Researcher: A lysine sits at the edge of a hydrophobic patch on the strands of our target, the arginine repressor.

The target sequence: MTKSYRQGQILKLIRGKRIGTQDELAQELKSQGIAATQVTLSRDIRDLRLVKTREGYKEMAEEEQGPQFSLLAGEFLRDVLRAQNLVVLKTSPGHANSVAVALDNEEWPEVVGTIAGDDTILVIAPDTPTAEAVQEKLLGLLEHQ

The starting two-helix minibinder: SEDERVLRVLYRLASENFEAIERAREGGGNPAVIEAARSRFSALMDVIRDLAEYIERKRAAEQ

Modeller: Every structure and binding outcome here is computed, not measured. Each variant mutates the template, meaning the best binder so far.

Researcher: How does binding shift, if at all, with alanine in place of Val33 and isoleucine in place of Val47?

Modeller: It is predicted to shift upward, so both enter the template. In the second helix, Ile47 keeps valine's contact with target Leu86 and also reaches Ile124. Position 33 makes no lasting contact either way, so the longer hydrophobic side chain is the likelier cause.

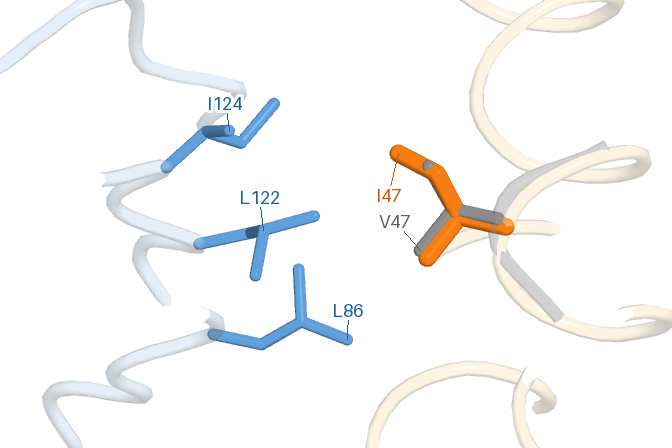
Isoleucine in place of Val47 near target Leu86, Leu122 and Ile124, with old side chains gray, new ones orange and target residues blue. Each close-up shows one of several predicted models, with close polar atoms joined by dashes; the text goes by what most predictions agree on, which may be fewer bonds.

Researcher: What happens with lysine in place of Glu2 and glutamine in place of Leu13?

Modeller: Predicted binding gets much weaker, with no reliable placement. In the template's first helix, Glu2 hydrogen-bonds to target Arg82's backbone and Leu13 rests against Thr120. Either reversing the charge or adding polarity could be responsible.

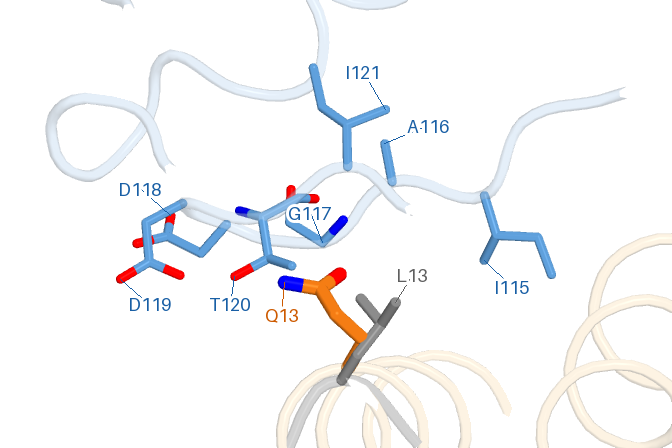
Glutamine in place of Leu13, overlaid on the template's pose beside target Ile115 through Ile121.

Researcher: Do glutamine in place of Val9, arginine in place of Glu26 and aspartate in place of Asn30 hurt or help?

Modeller: They help in the prediction, and all carry forward. Val9 touched target Thr120; Gln9 lies against Val88 and hydrogen-bonds to Lys90, while binder Leu13 moves from Thr120 to Ala116. The other mutations make no steady contact, which points toward glutamine without isolating it.

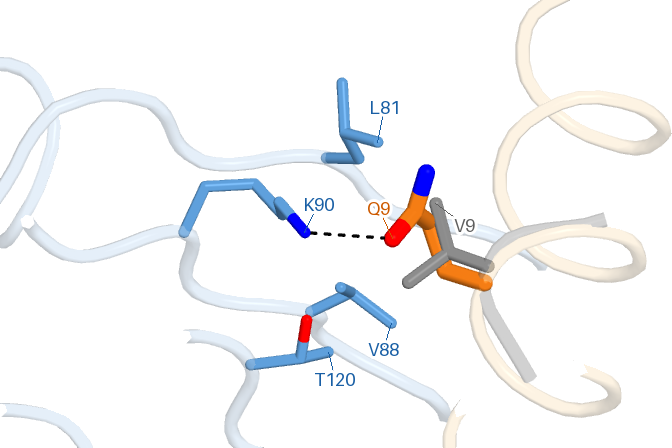
Glutamine in place of Val9 among target Leu81, Val88, Lys90 and Thr120.

Researcher: Do lysine in place of Glu2 and leucine in place of Arg5 weaken or strengthen binding?

Modeller: They weaken modelled binding sharply, leaving the pose uncertain. The template's Glu2 now also bonds to target Gln135, and its Arg5 forms a salt bridge with Asp79. Lysine cannot accept hydrogen bonds, and leucine cannot pair charges.

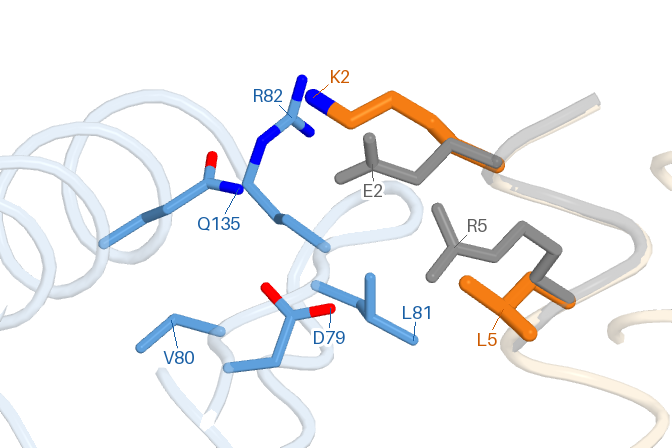
Lysine in place of Glu2 and leucine in place of Arg5, overlaid near target Asp79, Arg82 and Gln135.

Researcher: Imagine aspartate in place of Asn17 and proline in place of Leu51. How would affinity compare?

Modeller: Expected affinity is far lower, without a dependable pose. Asn17 only grazes target Ile115 and Ala116, while Leu51 meets Ala83. Proline may disrupt the second helix.

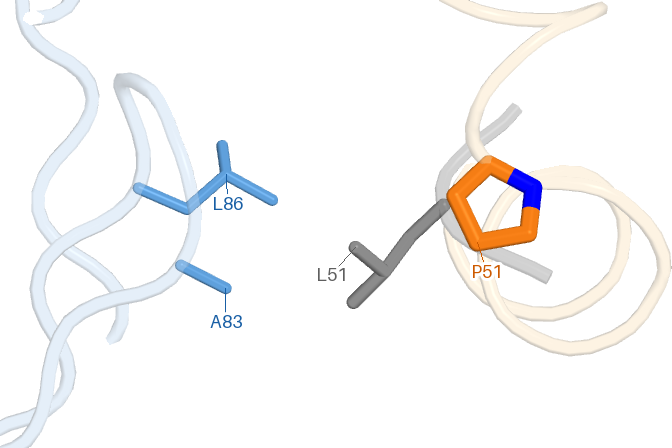
Proline in place of Leu51, overlaid near target Ala83 and Leu86.

Researcher: How does binding shift with tryptophan in place of Glu2, asparagine in place of Gln9 and phenylalanine in place of Ile47?

Modeller: Steeply downward in the prediction, with no settled placement. The rings may crowd target Leu81 and Leu86, and asparagine may fall short of Lys90.

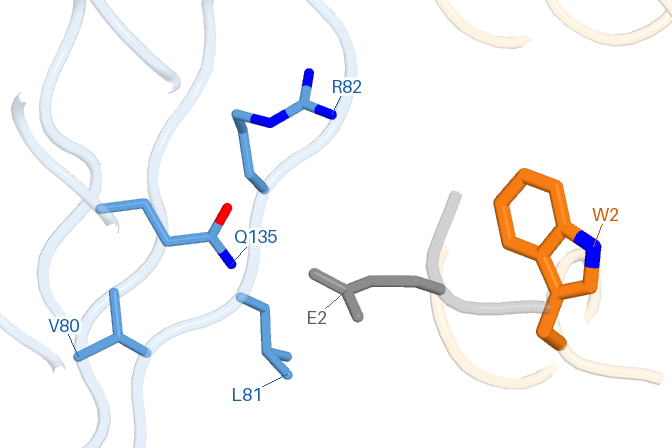
Tryptophan in place of Glu2, overlaid near target Leu81, Arg82 and Gln135.

Researcher: What happens with glycine in place of Arg5 and glutamate in place of Gln9?

Modeller: Predicted binding is roughly unchanged, so the template stays. Gly5 loses the bridge to target Asp79 and only brushes Leu81, while Glu9 turns the Lys90 hydrogen bond into a salt bridge. Loss and gain may cancel.

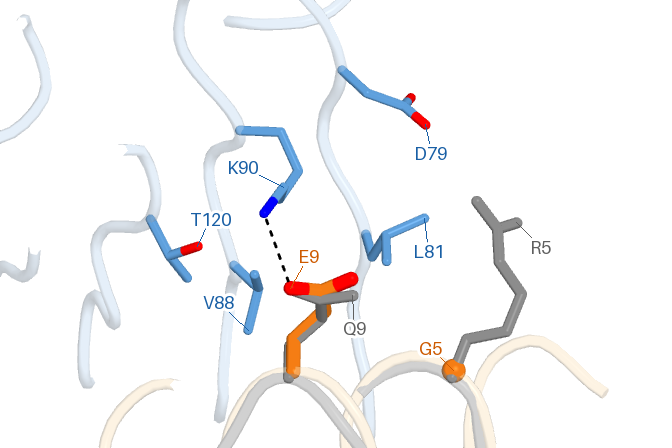
Glycine in place of Arg5 and glutamate in place of Gln9 near target Asp79, Leu81 and Lys90.

Researcher: Do serine in place of Gln9 and asparagine in place of Leu51 hurt or help?

Modeller: They hurt modelled binding badly. Ser9 loses the bond to target Lys90 and only skims Val88, and Asn51 scarcely meets Ala83. Serine seems too short, and asparagine perhaps too polar.

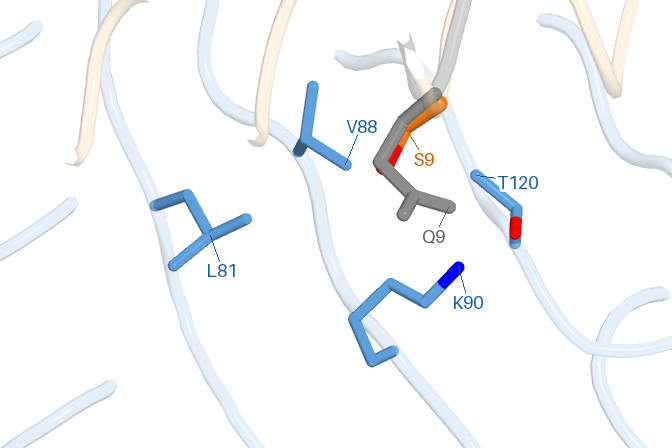
Serine in place of Gln9 among target Leu81, Val88, Lys90 and Thr120.

Researcher: Do lysine in place of Asn17 and arginine in place of Leu44 weaken or strengthen binding?

Modeller: They greatly weaken predicted binding, and the pose is unresolved. Both original residues lightly touch target Ile115, and Leu44 also grazes Leu122. Long, charged side chains probably suit that hydrophobic surface poorly.

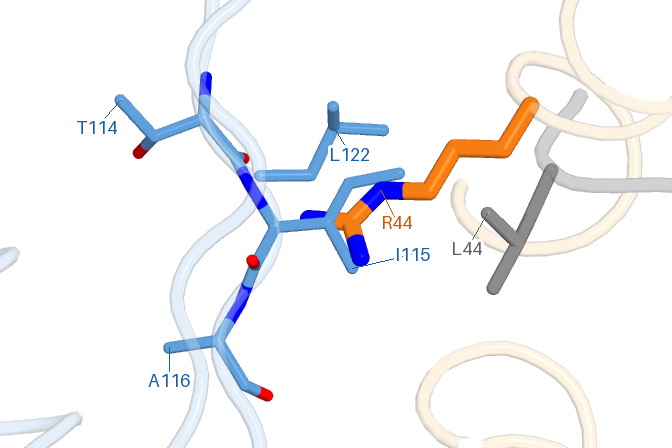
Arginine in place of Leu44, overlaid near target Ile115, Ala116 and Leu122.

Researcher: Imagine valine in place of Gln9, methionine in place of Leu13 and phenylalanine in place of Leu51. How would affinity compare?

Modeller: Computed affinity is much lower. Met13 extends its contacts to target Thr120 and Leu122, and Phe51 still meets Ala83. But Val9 cannot bond to Lys90, and binder Glu2 loses its bonds to Arg82 and Gln135. The added packing apparently cannot compensate.

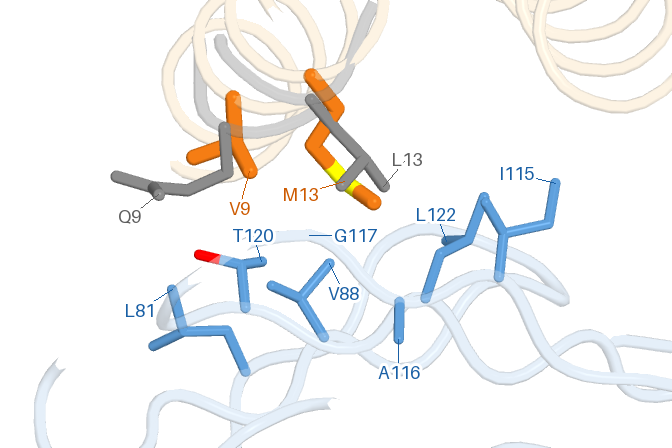
Valine in place of Gln9 and methionine in place of Leu13 near target Val88, Ile115, Thr120 and Leu122.

Researcher: How does binding shift with arginine in place of Glu2 and phenylalanine in place of Arg5?

Modeller: Far downward in the prediction, with no trustworthy pose. Losing Arg5 was tolerated alongside Glu9, so I suspect position 2, where a positive charge replaces the acid beside target Arg82.

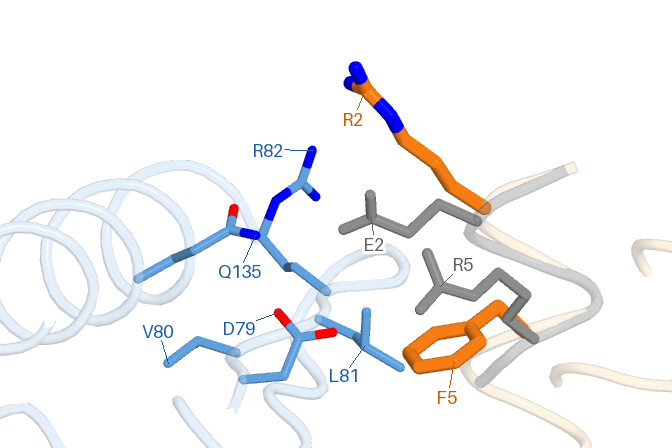
Arginine in place of Glu2 and phenylalanine in place of Arg5, overlaid near target Asp79, Leu81 and Arg82.

Researcher: What happens with alanine in place of both Leu13 and Glu16, and methionine in place of Leu51?

Modeller: Expected binding gets much weaker, and placement is uncertain. Leu13 covers target Ile115 and Ala116, and Glu16 bonds to Asp118's backbone. Alanines probably forfeit both roles, though methionine beside Ala83 could contribute.

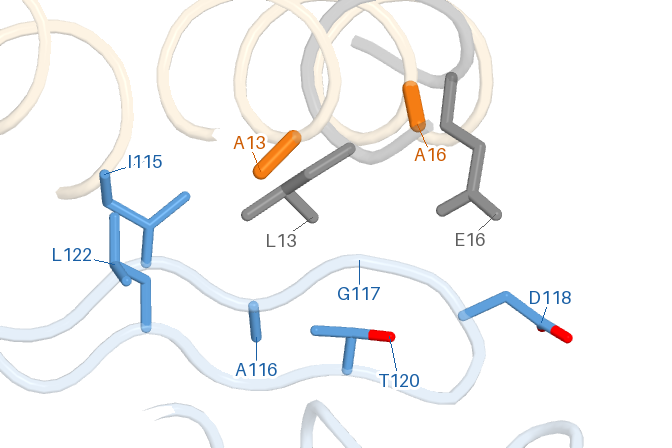
Alanine in place of Leu13 and Glu16 near target Ile115, Ala116 and Asp118.

Researcher: Do glutamate in place of Ala32 and aspartate in place of Arg40 hurt or help?

Modeller: They help predicted binding, and both join the template. Ala32 had no steady partner, but Glu32 forms a salt bridge with target Lys3, and Asp40 sits against Ile115 more firmly than arginine did. Binder Leu13 leaves Ala116, while Asp30 pairs with target Arg6 and Ala24 meets Thr37 and Val39. Added negative charge plausibly engages the target's basic amino-terminal region.

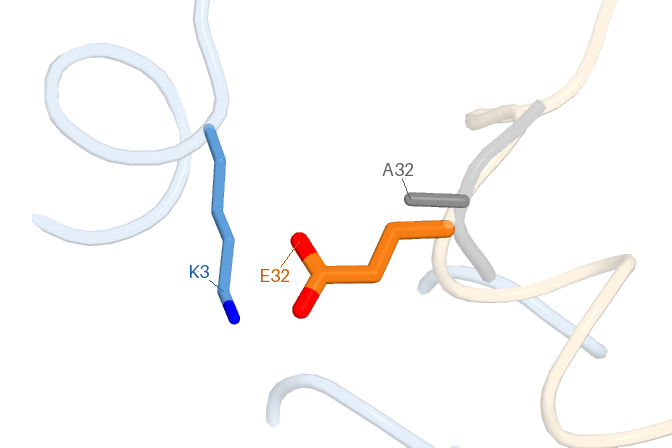
Glutamate in place of Ala32 beside target Lys3, with the old binder laid onto the new pose.

Researcher: Do asparagine in place of Gln9 and glutamine in place of Arg12 weaken or strengthen binding?

Modeller: They weaken it greatly in the model, leaving no clear pose. Arg12, although near the like charge of target Lys90, bridges to Asp119. Glutamine cannot keep that pairing, and Asn9 may again be too short.

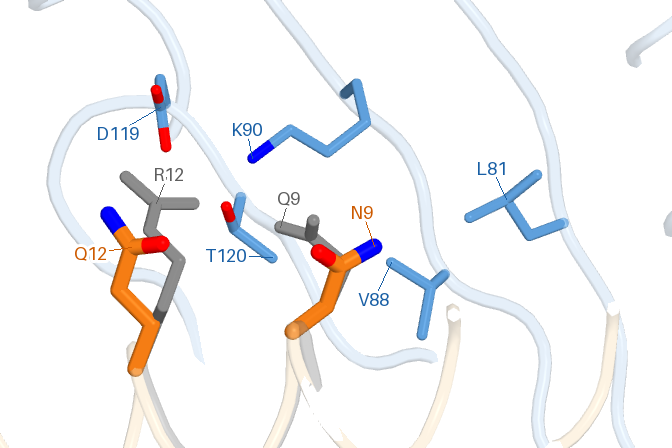
Asparagine in place of Gln9 and glutamine in place of Arg12, overlaid near target Lys90 and Asp119.

Researcher: Imagine glycine in place of Ala36 and glutamine in place of Leu44. How would affinity compare?

Modeller: Predicted affinity is far lower, with the placement in doubt. Ala36 touches target Arg43, and Leu44 now rests on Ile115. Glycine may loosen the helix, while glutamine puts polarity on a hydrophobic contact.

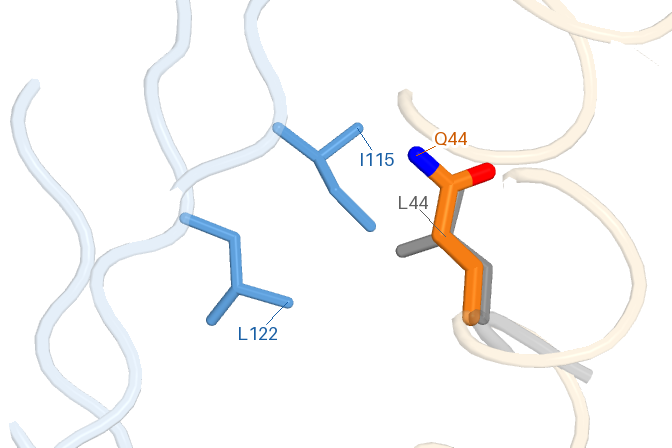
Glutamine in place of Leu44, overlaid near target Ile115 and Leu122.

Researcher: How does binding shift with tyrosine in place of Leu10 and glutamine in place of Ala33?

Modeller: Sharply downward in the prediction, with no convincing pose. Leu10 meets target Leu122, and Ala33 now nestles against Val39, Thr40 and Arg43. Either replacement may be too large.

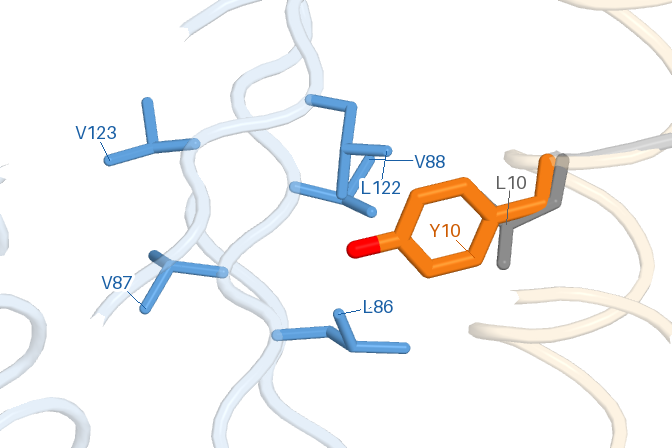
Tyrosine in place of Leu10, overlaid near target Leu86, Val88 and Leu122.

Researcher: Which design is best overall, and what does this target want?

Modeller: The template that gained Glu32 and Asp40 has a confident modelled interface and far better predicted binding than the start: SEDERVLRQLYRLASENFEAIERARRGGGDPEAIEAARSDFSALMDIIRDLAEYIERKRAAEQ

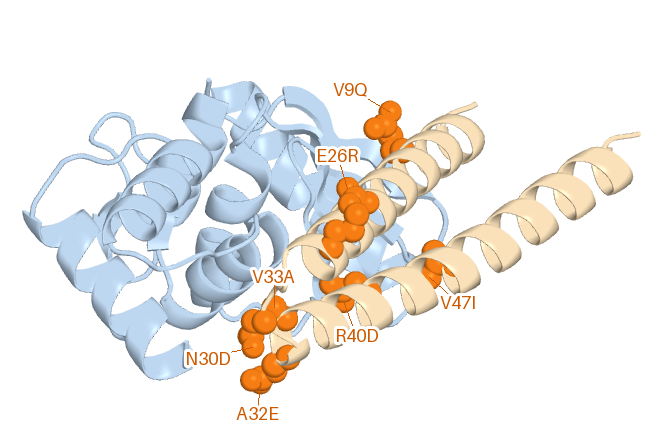
The final complex, target pale blue and binder pale orange, with side chains differing from the start as orange spheres.

Modeller: The predictions favor aliphatic binder residues at 6, 10, 13, 44, 47 and 51 over the target's hydrophobic strands, and small alanines at 33 and 36 against target Arg43. Around these, they favor Glu2 at target Arg82, glutamine or perhaps glutamate at 9 reaching Lys90, Arg12 and Glu16 at the Asp118–Asp119 loop, and acids at 30 and 32 facing Arg6 and Lys3.

They disfavor positive or bulky residues at binder position 2, short ones at 9, polar ones on the hydrophobic face, and proline within the helix. Every variant combines mutations, so each preference remains an inference.